Q: Here are two chains, a target and a nanobody meant to bind it. How does the starting design sit?
Target, the iron-sulfur cluster assembly protein IscA from Aneurinibacillus migulanus (possibly one domain of it): MNITVTEMAAAELEKIFVPDDMALRIDAELAGCCTWTLTVKIIPDELRRNDTVILKENMWFYIDHFTKKYIGEEIVLDFDSSTGYTLSNTDNIFICIT
Starting nanobody: EVQLVESGGGLVQTGDSLRLSCAASGSISSISQAAWFRQAPGKQRELVARVSSSGKAVYADFAKVRFTISRDTAKQTVYLQMSSLRPEDTAVYYCAVVLRKDGYWGQGTQVTVSS

This is the structural model for those sequences.
């Protein structure tokens, strides 16, 4: 899995206090519709069983197995003040889950 | 230029112990965080253990009992002590470190555990 963190997202992520033994969890809330952009929550969290762990520059990310299967291998994490954190997939649209 | 040199891998038998080392050179800055990952053939790279700036360690479930991550700040070296090795532990083991604001990866060291 490869993650691109935009400048806007990186700046916003620096505002999150992450305890020393935790990392940034990307938590995708699936709405059951096909979309090219997915709104997500980013929270500090402990390592869980079967997490995908990513080190991007100096940032650690945890992604659970189900979220990883949904969002695929190439994602862009962005931030917009009106929508919050968003993921987009460079290859295709996210599959609608009803 | 920062270089990571992994060592300590090799061929061992089930039940043996190994100690992997990862030495950072080239940069003067201290290792703030470090980790070991592994990748078996045909599988995705997975976390084995990470150690934080304060020395707190976090382990994947398979490693909690059998593996210990540590570091020697004077030598700028990160270790992975592996005990009770099993054939399932056969993989390329990668060191990753954070220096200042950048993450660096080693080229990997092979660990092969025969039955």
């Amino acid at each position: 899995m490869n993650i691109t963190v935009t400048e806007m997202a990186a700046a916003e992520l620096e505002k999150i206090f992450v305890p020393d033994d935790m990392a940034l969890r990307i938590d995708a809330e699936l709405a059951g519709c096909c979309t090219w952009t997915l709104t997500v929550k980013i929270i500090p969290d402990e390592l869980r069983r079967n997490d995908t762990v990513i080190l991007k520059e100096n940032m650690w990310f945890y992604i659970d197995h189900f979220t990883k299967k949904y969002i695929g291998e190439e994602i862009v994490l962005d931030f917009d003040s009106s929508t919050g954190y968003t993921l987009s997939n460079t290859d295709n649209i996210f599959i609608c889950i009803t | 230029e920062v270089q990571l040199v992994e060592s300590g891998g090799g061929l061992v038998q089930t039940g043996d112990s190994l100690r992997l080392s990862c030495a950072a050179s080239g940069s003067i800055s201290s290792i703030s965080q470090a980790a070991w990952f592994r990748q078996a053939p045909g599988k995705q790279r997975e976390l084995v253990a990470r150690v934080s700036s304060s020395g707190k360690a976090v382990y994947a479930d398979f490693a909690k009992v059998r593996f210990t991550i540590s570091r020697d700040t004077a030598k700028q070296t990160v270790y992975l002590q592996m005990s009770s090795l099993r054939p399932e532990d056969t993989a390329v083991y990668y060191c990753a470190v954070v220096l200042r604001k950048d993450g660096y990866w080693g080229q990997g060291t092979q660990v092969t555990v025969s039955s």

A: In the model, all three binding loops and part of the framework touch the target. In CDR1, Gln33 hydrogen-bonds to the target's Trp60 and Ala35 packs on it. In CDR2, Arg50 packs on Trp60 while its side chain hydrogen-bonds to Tyr62 and the backbone of Met22. Nearby, Ser52 and Ser54 hydrogen-bond to Asp20, and Lys56 and Val58 rest on Asp21. In CDR3, Val98 packs on Leu55 and Asn58, and Gly103 pairs backbone to backbone with Glu57. Framework residues Phe37 and Leu47 lie on Val53, Gln44 hydrogen-bonds to Lys68 and Glu73, and Asp61 forms a salt bridge with Arg49. Numbers simply count along each chain.

Q: How firm is all this?

A: The structures are modelled, and every effect on binding comes from a computed interface score; nothing here was measured.

Q: Take Arg50Pro with Ser53Thr, both in CDR2 of the nanobody. How does that mutant fare?

A: It is strongly disfavored by the calculation, so the parent sequence stays. Arg50 held Trp60, Tyr62 and Met22, whereas Ser53 only grazed Asp20. The mutant has no reliably modelled interface. Proline can't supply arginine's charge or hydrogen bonds, a likely part of the problem, but the pair can't be separated.

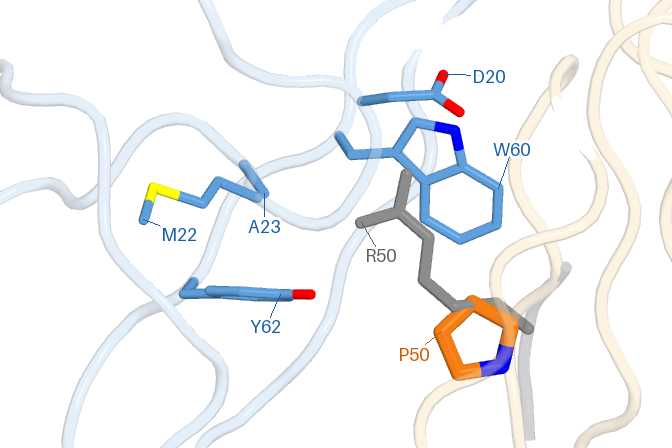
Nanobody swap Arg50Pro laid onto the earlier pose, old side chain gray and new one orange, with target residues Asp20, Met22, Ala23, Trp60 and Tyr62 in blue. In every panel, a dashed line is a polar contact in that particular model; a bond that most other predictions lack is treated as absent in the text.

Q: And Gln33Glu in CDR1 with Asp102Asn in CDR3?

A: This mutant is predicted to bind better, and both swaps enter the parent sequence. The contacts don't explain why. Glu33 keeps the hydrogen bond to Trp60, Asn102 touches Glu57 and now Asn58 only lightly, and Ser54 even loses a backbone hydrogen bond to Asp20. Credit stays shared for now.

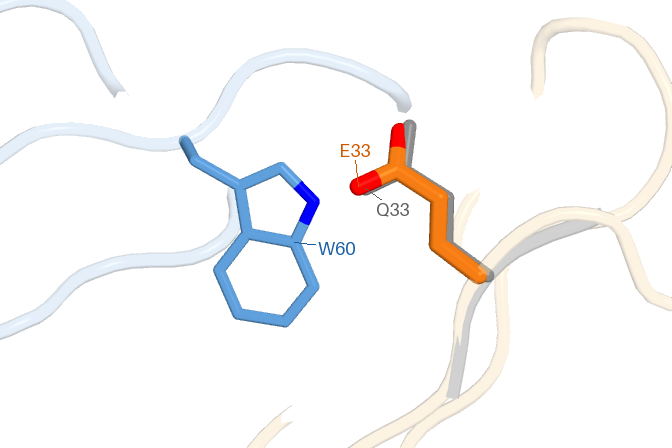
Nanobody swap Gln33Glu beside target residue Trp60.

Q: What about Ser52Gly, in CDR2?

A: The calculation neither favors nor disfavors it, and the parent sequence keeps Ser52. Serine packs on Asp20; glycine, with no side chain, hardly reaches it. In exchange, the backbones of Ser53 and Ser54 each hydrogen-bond to Asp20, which may make up for the loss.

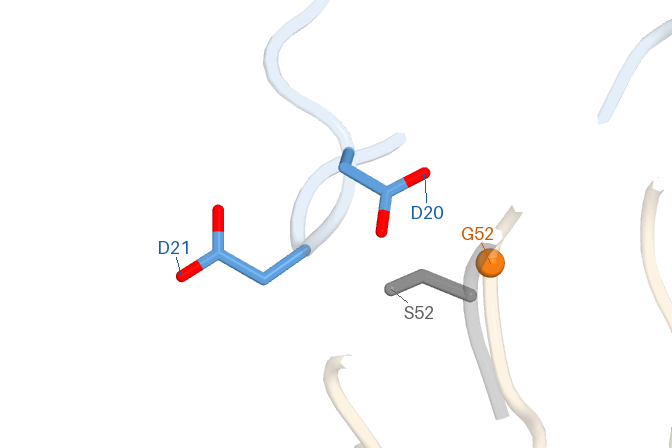
Nanobody swap Ser52Gly near target residues Asp20 and Asp21.

Q: Now Ser53Asn and Val58Trp, again in CDR2?

A: Together they are predicted to destabilize the complex severely, and neither is kept. Val58 packed on Leu47, and Ser53 had only a marginal contact with Asp20. The model gives no dependable placement for the mutant. Tryptophan is much larger than valine and may not fit, but Ser53Asn can't be cleared of blame.

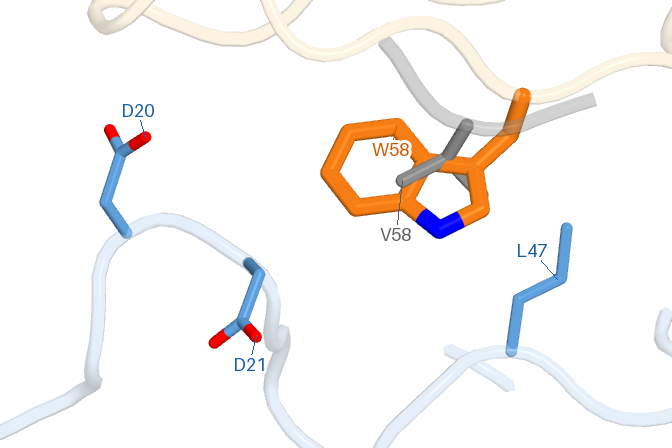
Nanobody swap Val58Trp near target residues Asp20, Asp21 and Leu47.

Q: Suppose Asn102Asp restores the original CDR3 residue?

A: Predicted binding is unchanged, and the parent sequence keeps Asn102. Either side chain only skims Glu57 and Asn58, so there is little contact to alter. Since undoing this swap costs nothing, the earlier gain probably came mostly from Gln33Glu.

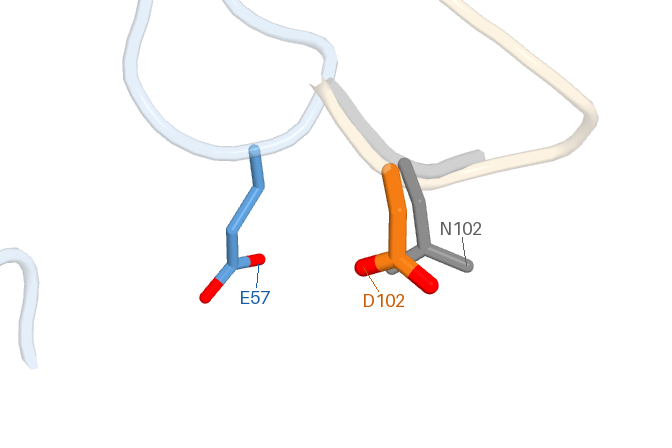
Nanobody swap Asn102Asp near target residue Glu57.

Q: How do Ser52Asn and Ser54Tyr do as a pair in CDR2?

A: The pair is predicted to bind worse, so the parent sequence holds. Asn52 loses the packing on Asp20 that Ser52 had, and Tyr54 touches that aspartate no more than Ser54 did. The added bulk seems to buy no contact, though which swap does the harm is unknown.

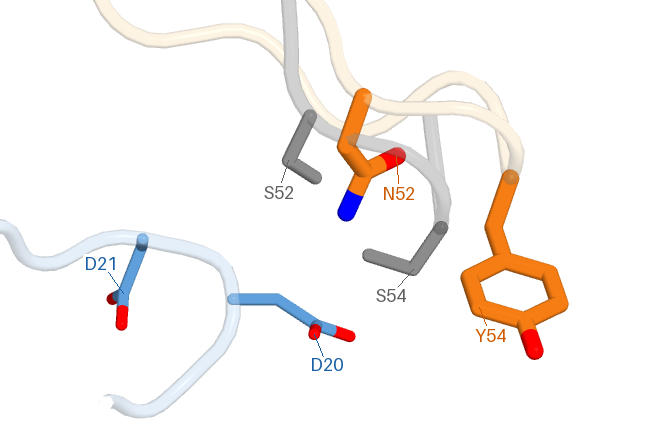
Nanobody swaps Ser52Asn and Ser54Tyr near target residues Asp20 and Asp21.

Q: What does Arg50Leu do on its own?

A: It is heavily disfavored by the calculation and is dropped. Arg50 both packs on Trp60 and hydrogen-bonds to Tyr62 and the Met22 backbone. Leucine is greasy but has no polar group to replace those bonds, which probably matters here; the modelled complex is no longer trustworthy.

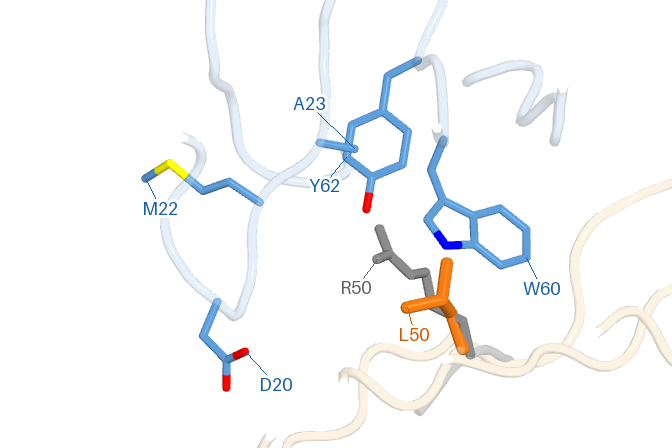
Nanobody swap Arg50Leu near target residues Asp20, Met22, Ala23, Trp60 and Tyr62.

Q: Ser54Trp in CDR2 together with Arg100Lys in CDR3?

A: That mutant is predicted to bind worse, and the parent sequence is unchanged. Trp54 gains packing on Asp20, where Ser54 made only slight contact. Lys100, like Arg100, just brushes Asn58. A large aromatic against a charged aspartate may be a poor match, but the two swaps were tried together.

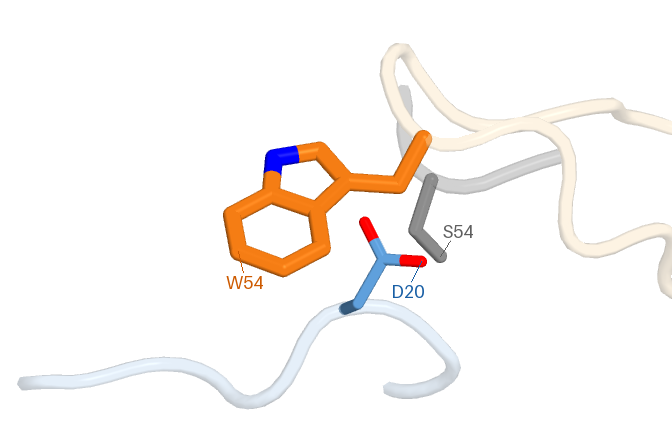
Nanobody swap Ser54Trp near target residue Asp20.

Q: Then Arg50Trp in CDR2 with Gly103Asn in CDR3?

A: The prediction is a large loss, and both are discarded. Arg50 had its contacts with Trp60, Tyr62 and Met22, and Gly103 its backbone pairing with Glu57; with the mutant, no binding mode is modelled with confidence. Tryptophan lacks arginine's charge, a plausible cause, yet Gly103Asn may contribute.

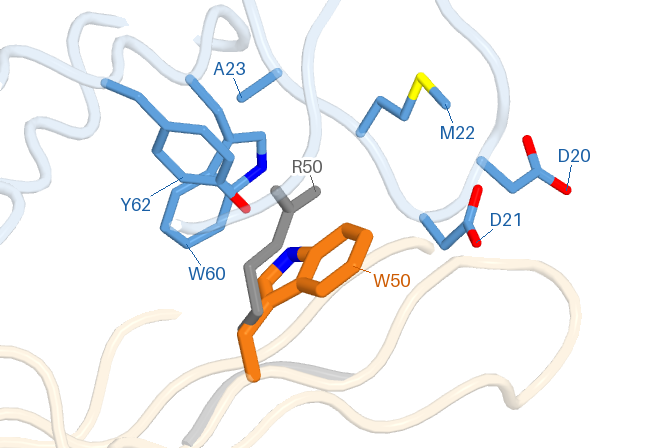
Nanobody swap Arg50Trp laid onto the earlier pose, with target residues Asp20, Asp21, Met22, Ala23, Trp60 and Tyr62.

Q: Could Ser54Arg, in CDR2, change things?

A: The calculation sees no real difference, so Ser54 remains. Arg54 packs on Asp20 and forms a salt bridge with it, far more contact than serine makes. The attraction of opposite charges is there, but the contacts don't show why it brings no net gain.

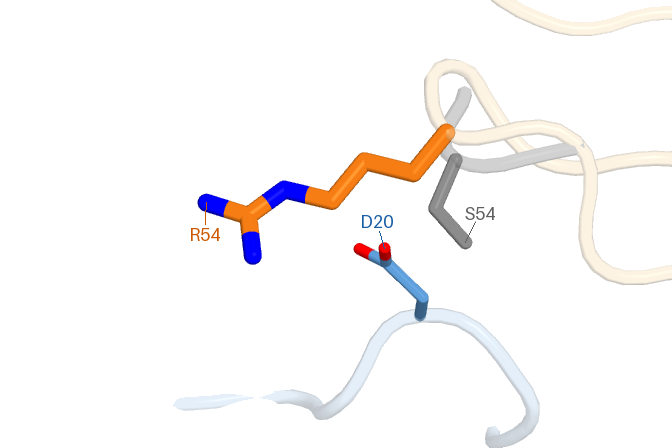
Nanobody swap Ser54Arg near target residue Asp20.

Q: And Lys56Arg, at the far side of CDR2?

A: It is predicted to bind about equally well, and Lys56 stays. Lysine packs on Asp21, while arginine forms a salt bridge with it. Both carry a positive charge toward an acid, which probably makes them interchangeable.

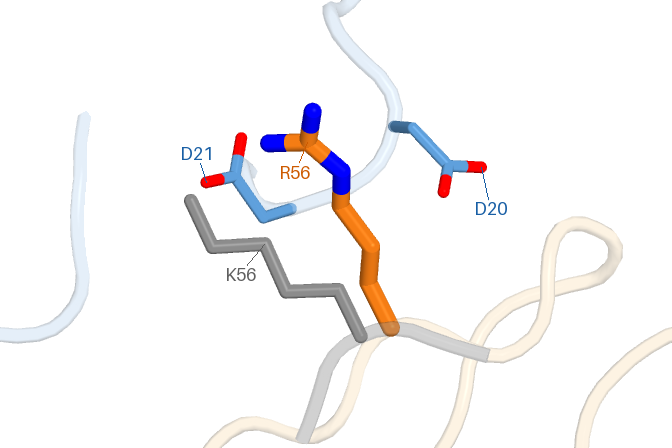
Nanobody swap Lys56Arg near target residues Asp20 and Asp21.

Q: Ala35Trp in CDR1 with Val98Ile in CDR3?

A: The mutant is predicted to destabilize the complex badly, and the parent sequence is kept. Ala35 packs on Trp60, and Val98 on Leu55 and Asn58. Neither contact can be traced in the mutant, whose pose is unreliable. Tryptophan is far bulkier than alanine, so crowding is a fair suspicion, not an isolated cause.

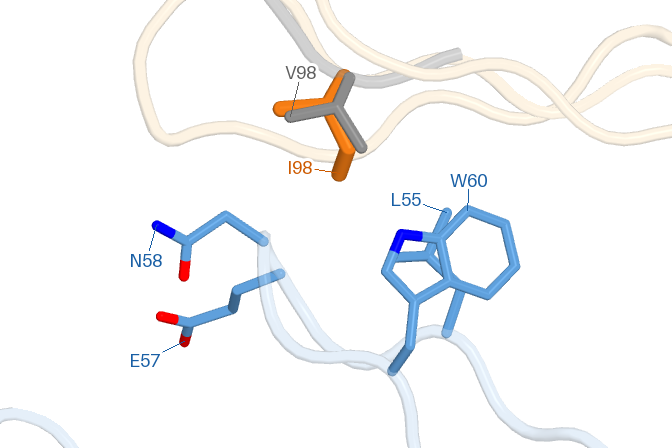
Nanobody swap Val98Ile laid onto the earlier pose, with target residues Leu55, Glu57, Asn58 and Trp60.

Q: Gly103Ser, in CDR3?

A: This swap is favored by the calculation, and Ser103 joins the parent sequence. The backbone pairing with Glu57 survives, and the new side chain adds a hydrogen bond to Glu57's backbone plus packing on Leu55 and Glu57. Trp105 also comes to pack on Leu55. A small polar side chain probably helps by adding contacts without disturbing the old one.

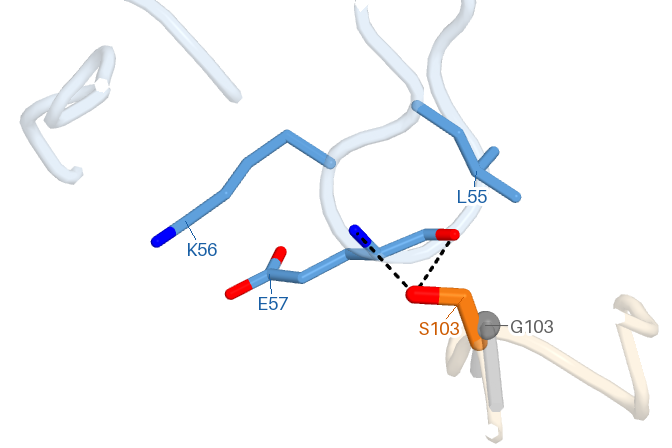
Nanobody swap Gly103Ser near target residues Leu55, Lys56 and Glu57.

Q: With Ser103 in place, what of Arg100Lys plus Asn102Asp in CDR3?

A: Predicted binding holds level, and neither swap is adopted. Lys100 still grazes Asn58, and Asp102 still has only faint contact with Glu57 and Asn58. Lysine keeps arginine's positive charge, and neither position leans much on the target, which likely explains the tolerance. It also makes Ser54Trp the likelier culprit in its earlier pairing with Arg100Lys.

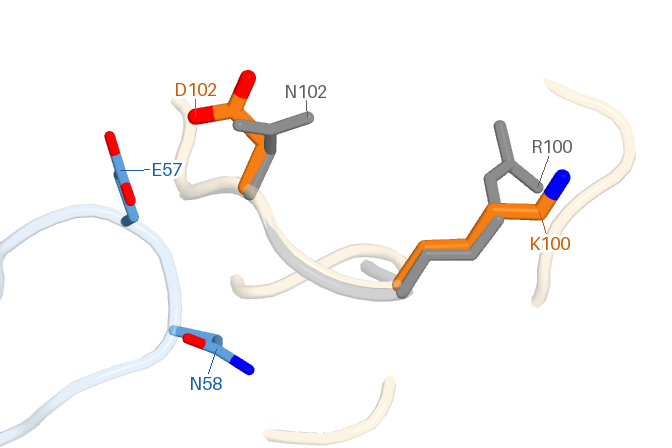
Nanobody swaps Asn102Asp and Arg100Lys near target residues Glu57 and Asn58.

Q: Does Arg50Met, in CDR2, behave differently from the other swaps there?

A: It is still predicted to bind worse, though less drastically than leucine, and Arg50 stays. Methionine keeps the packing on Trp60, and Glu33 now packs there too, but the hydrogen bonds to Tyr62 and the Met22 backbone vanish. Losing those polar contacts probably accounts for the drop.

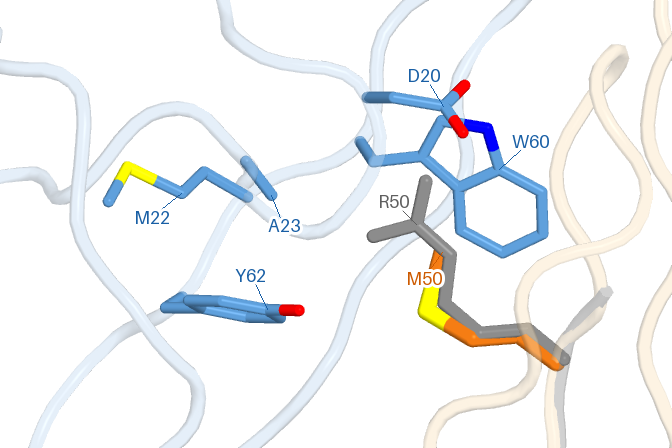
Nanobody swap Arg50Met near target residues Asp20, Met22, Ala23, Trp60 and Tyr62.

Q: Ala35Asn, alone in CDR1?

A: It is strongly disfavored by the calculation, and Ala35 is retained. The alanine packs on Trp60; with asparagine, the model finds no convincing interface. Asparagine is larger and polar, probably ill suited to a tight spot against an aromatic ring.

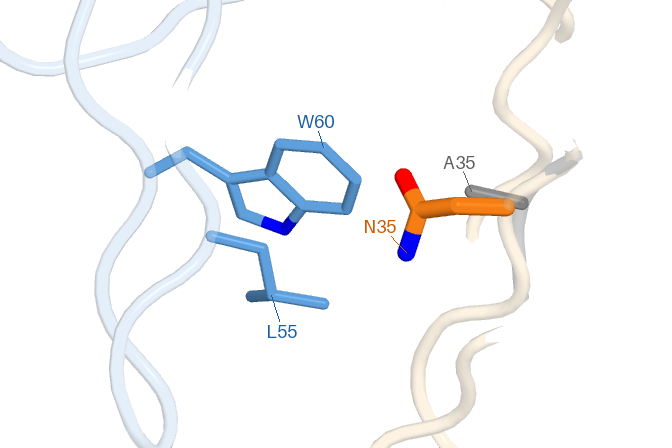
Nanobody swap Ala35Asn laid onto the earlier pose, with target residues Leu55 and Trp60.

Q: And Ser52Gly with Asn102Asp, one in CDR2 and one in CDR3?

A: The calculation rates this mutant level with the parent sequence, which stands. Gly52 gives up packing on Asp20, while the backbones of Ser53 and Ser54 gain hydrogen bonds to it. Asp102 touches Glu57 and Asn58 as lightly as Asn102. Glu33 now lies near Asp20, a like charge, so small gains and losses may cancel.

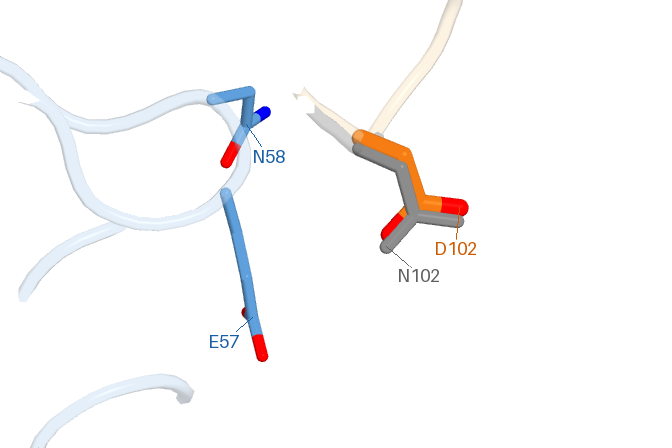
Nanobody swap Asn102Asp near target residues Glu57 and Asn58.

Q: Which design comes out best overall?

A: The parent sequence carrying Gln33Glu, Asp102Asn and Gly103Ser, which is predicted to bind far better than the start. Its model also shows a salt bridge from Lys101 to the target's Glu14.
Best design: EVQLVESGGGLVQTGDSLRLSCAASGSISSISEAAWFRQAPGKQRELVARVSSSGKAVYADFAKVRFTISRDTAKQTVYLQMSSLRPEDTAVYYCAVVLRKNSYWGQGTQVTVSS

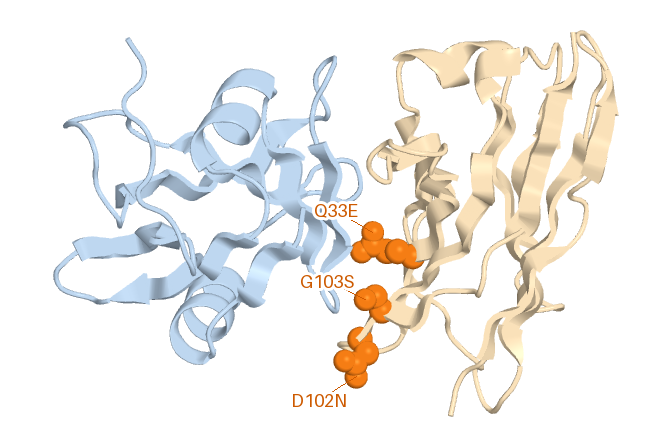
The whole final complex, target in pale blue and nanobody in pale orange, with the side chains that differ from the start as orange spheres.

Q: So what does this target want from a binder?

A: The predictions favor an arginine at 50 above all, able to lie on Trp60 and hydrogen-bond to Tyr62 and the Met22 backbone. Leucine and methionine alone both lose, and proline and tryptophan fail in pairs. Position 35 wants something small against Trp60: asparagine fails alone, tryptophan in a pair. Glutamate at 33 appears helpful, for reasons the contacts don't reveal. At 103, serine is favored beside Glu57 and Leu55, while asparagine was tried only alongside a damaging swap.

Facing Asp20 and Asp21, the nanobody has more freedom. Glycine at 52, arginine at 54 and arginine at 56 change little, so an extra salt bridge is no assurance of a gain. Large aromatics at 54 are best avoided, though both were tested in pairs. Positions 100 and 102 tolerate similar residues. Keeping valine at 58 and 98 is the cautious choice, since their replacements were never tested alone. The framework contacts, from Phe37, Gln44, Leu47 and Asp61, were never varied, so their importance remains open.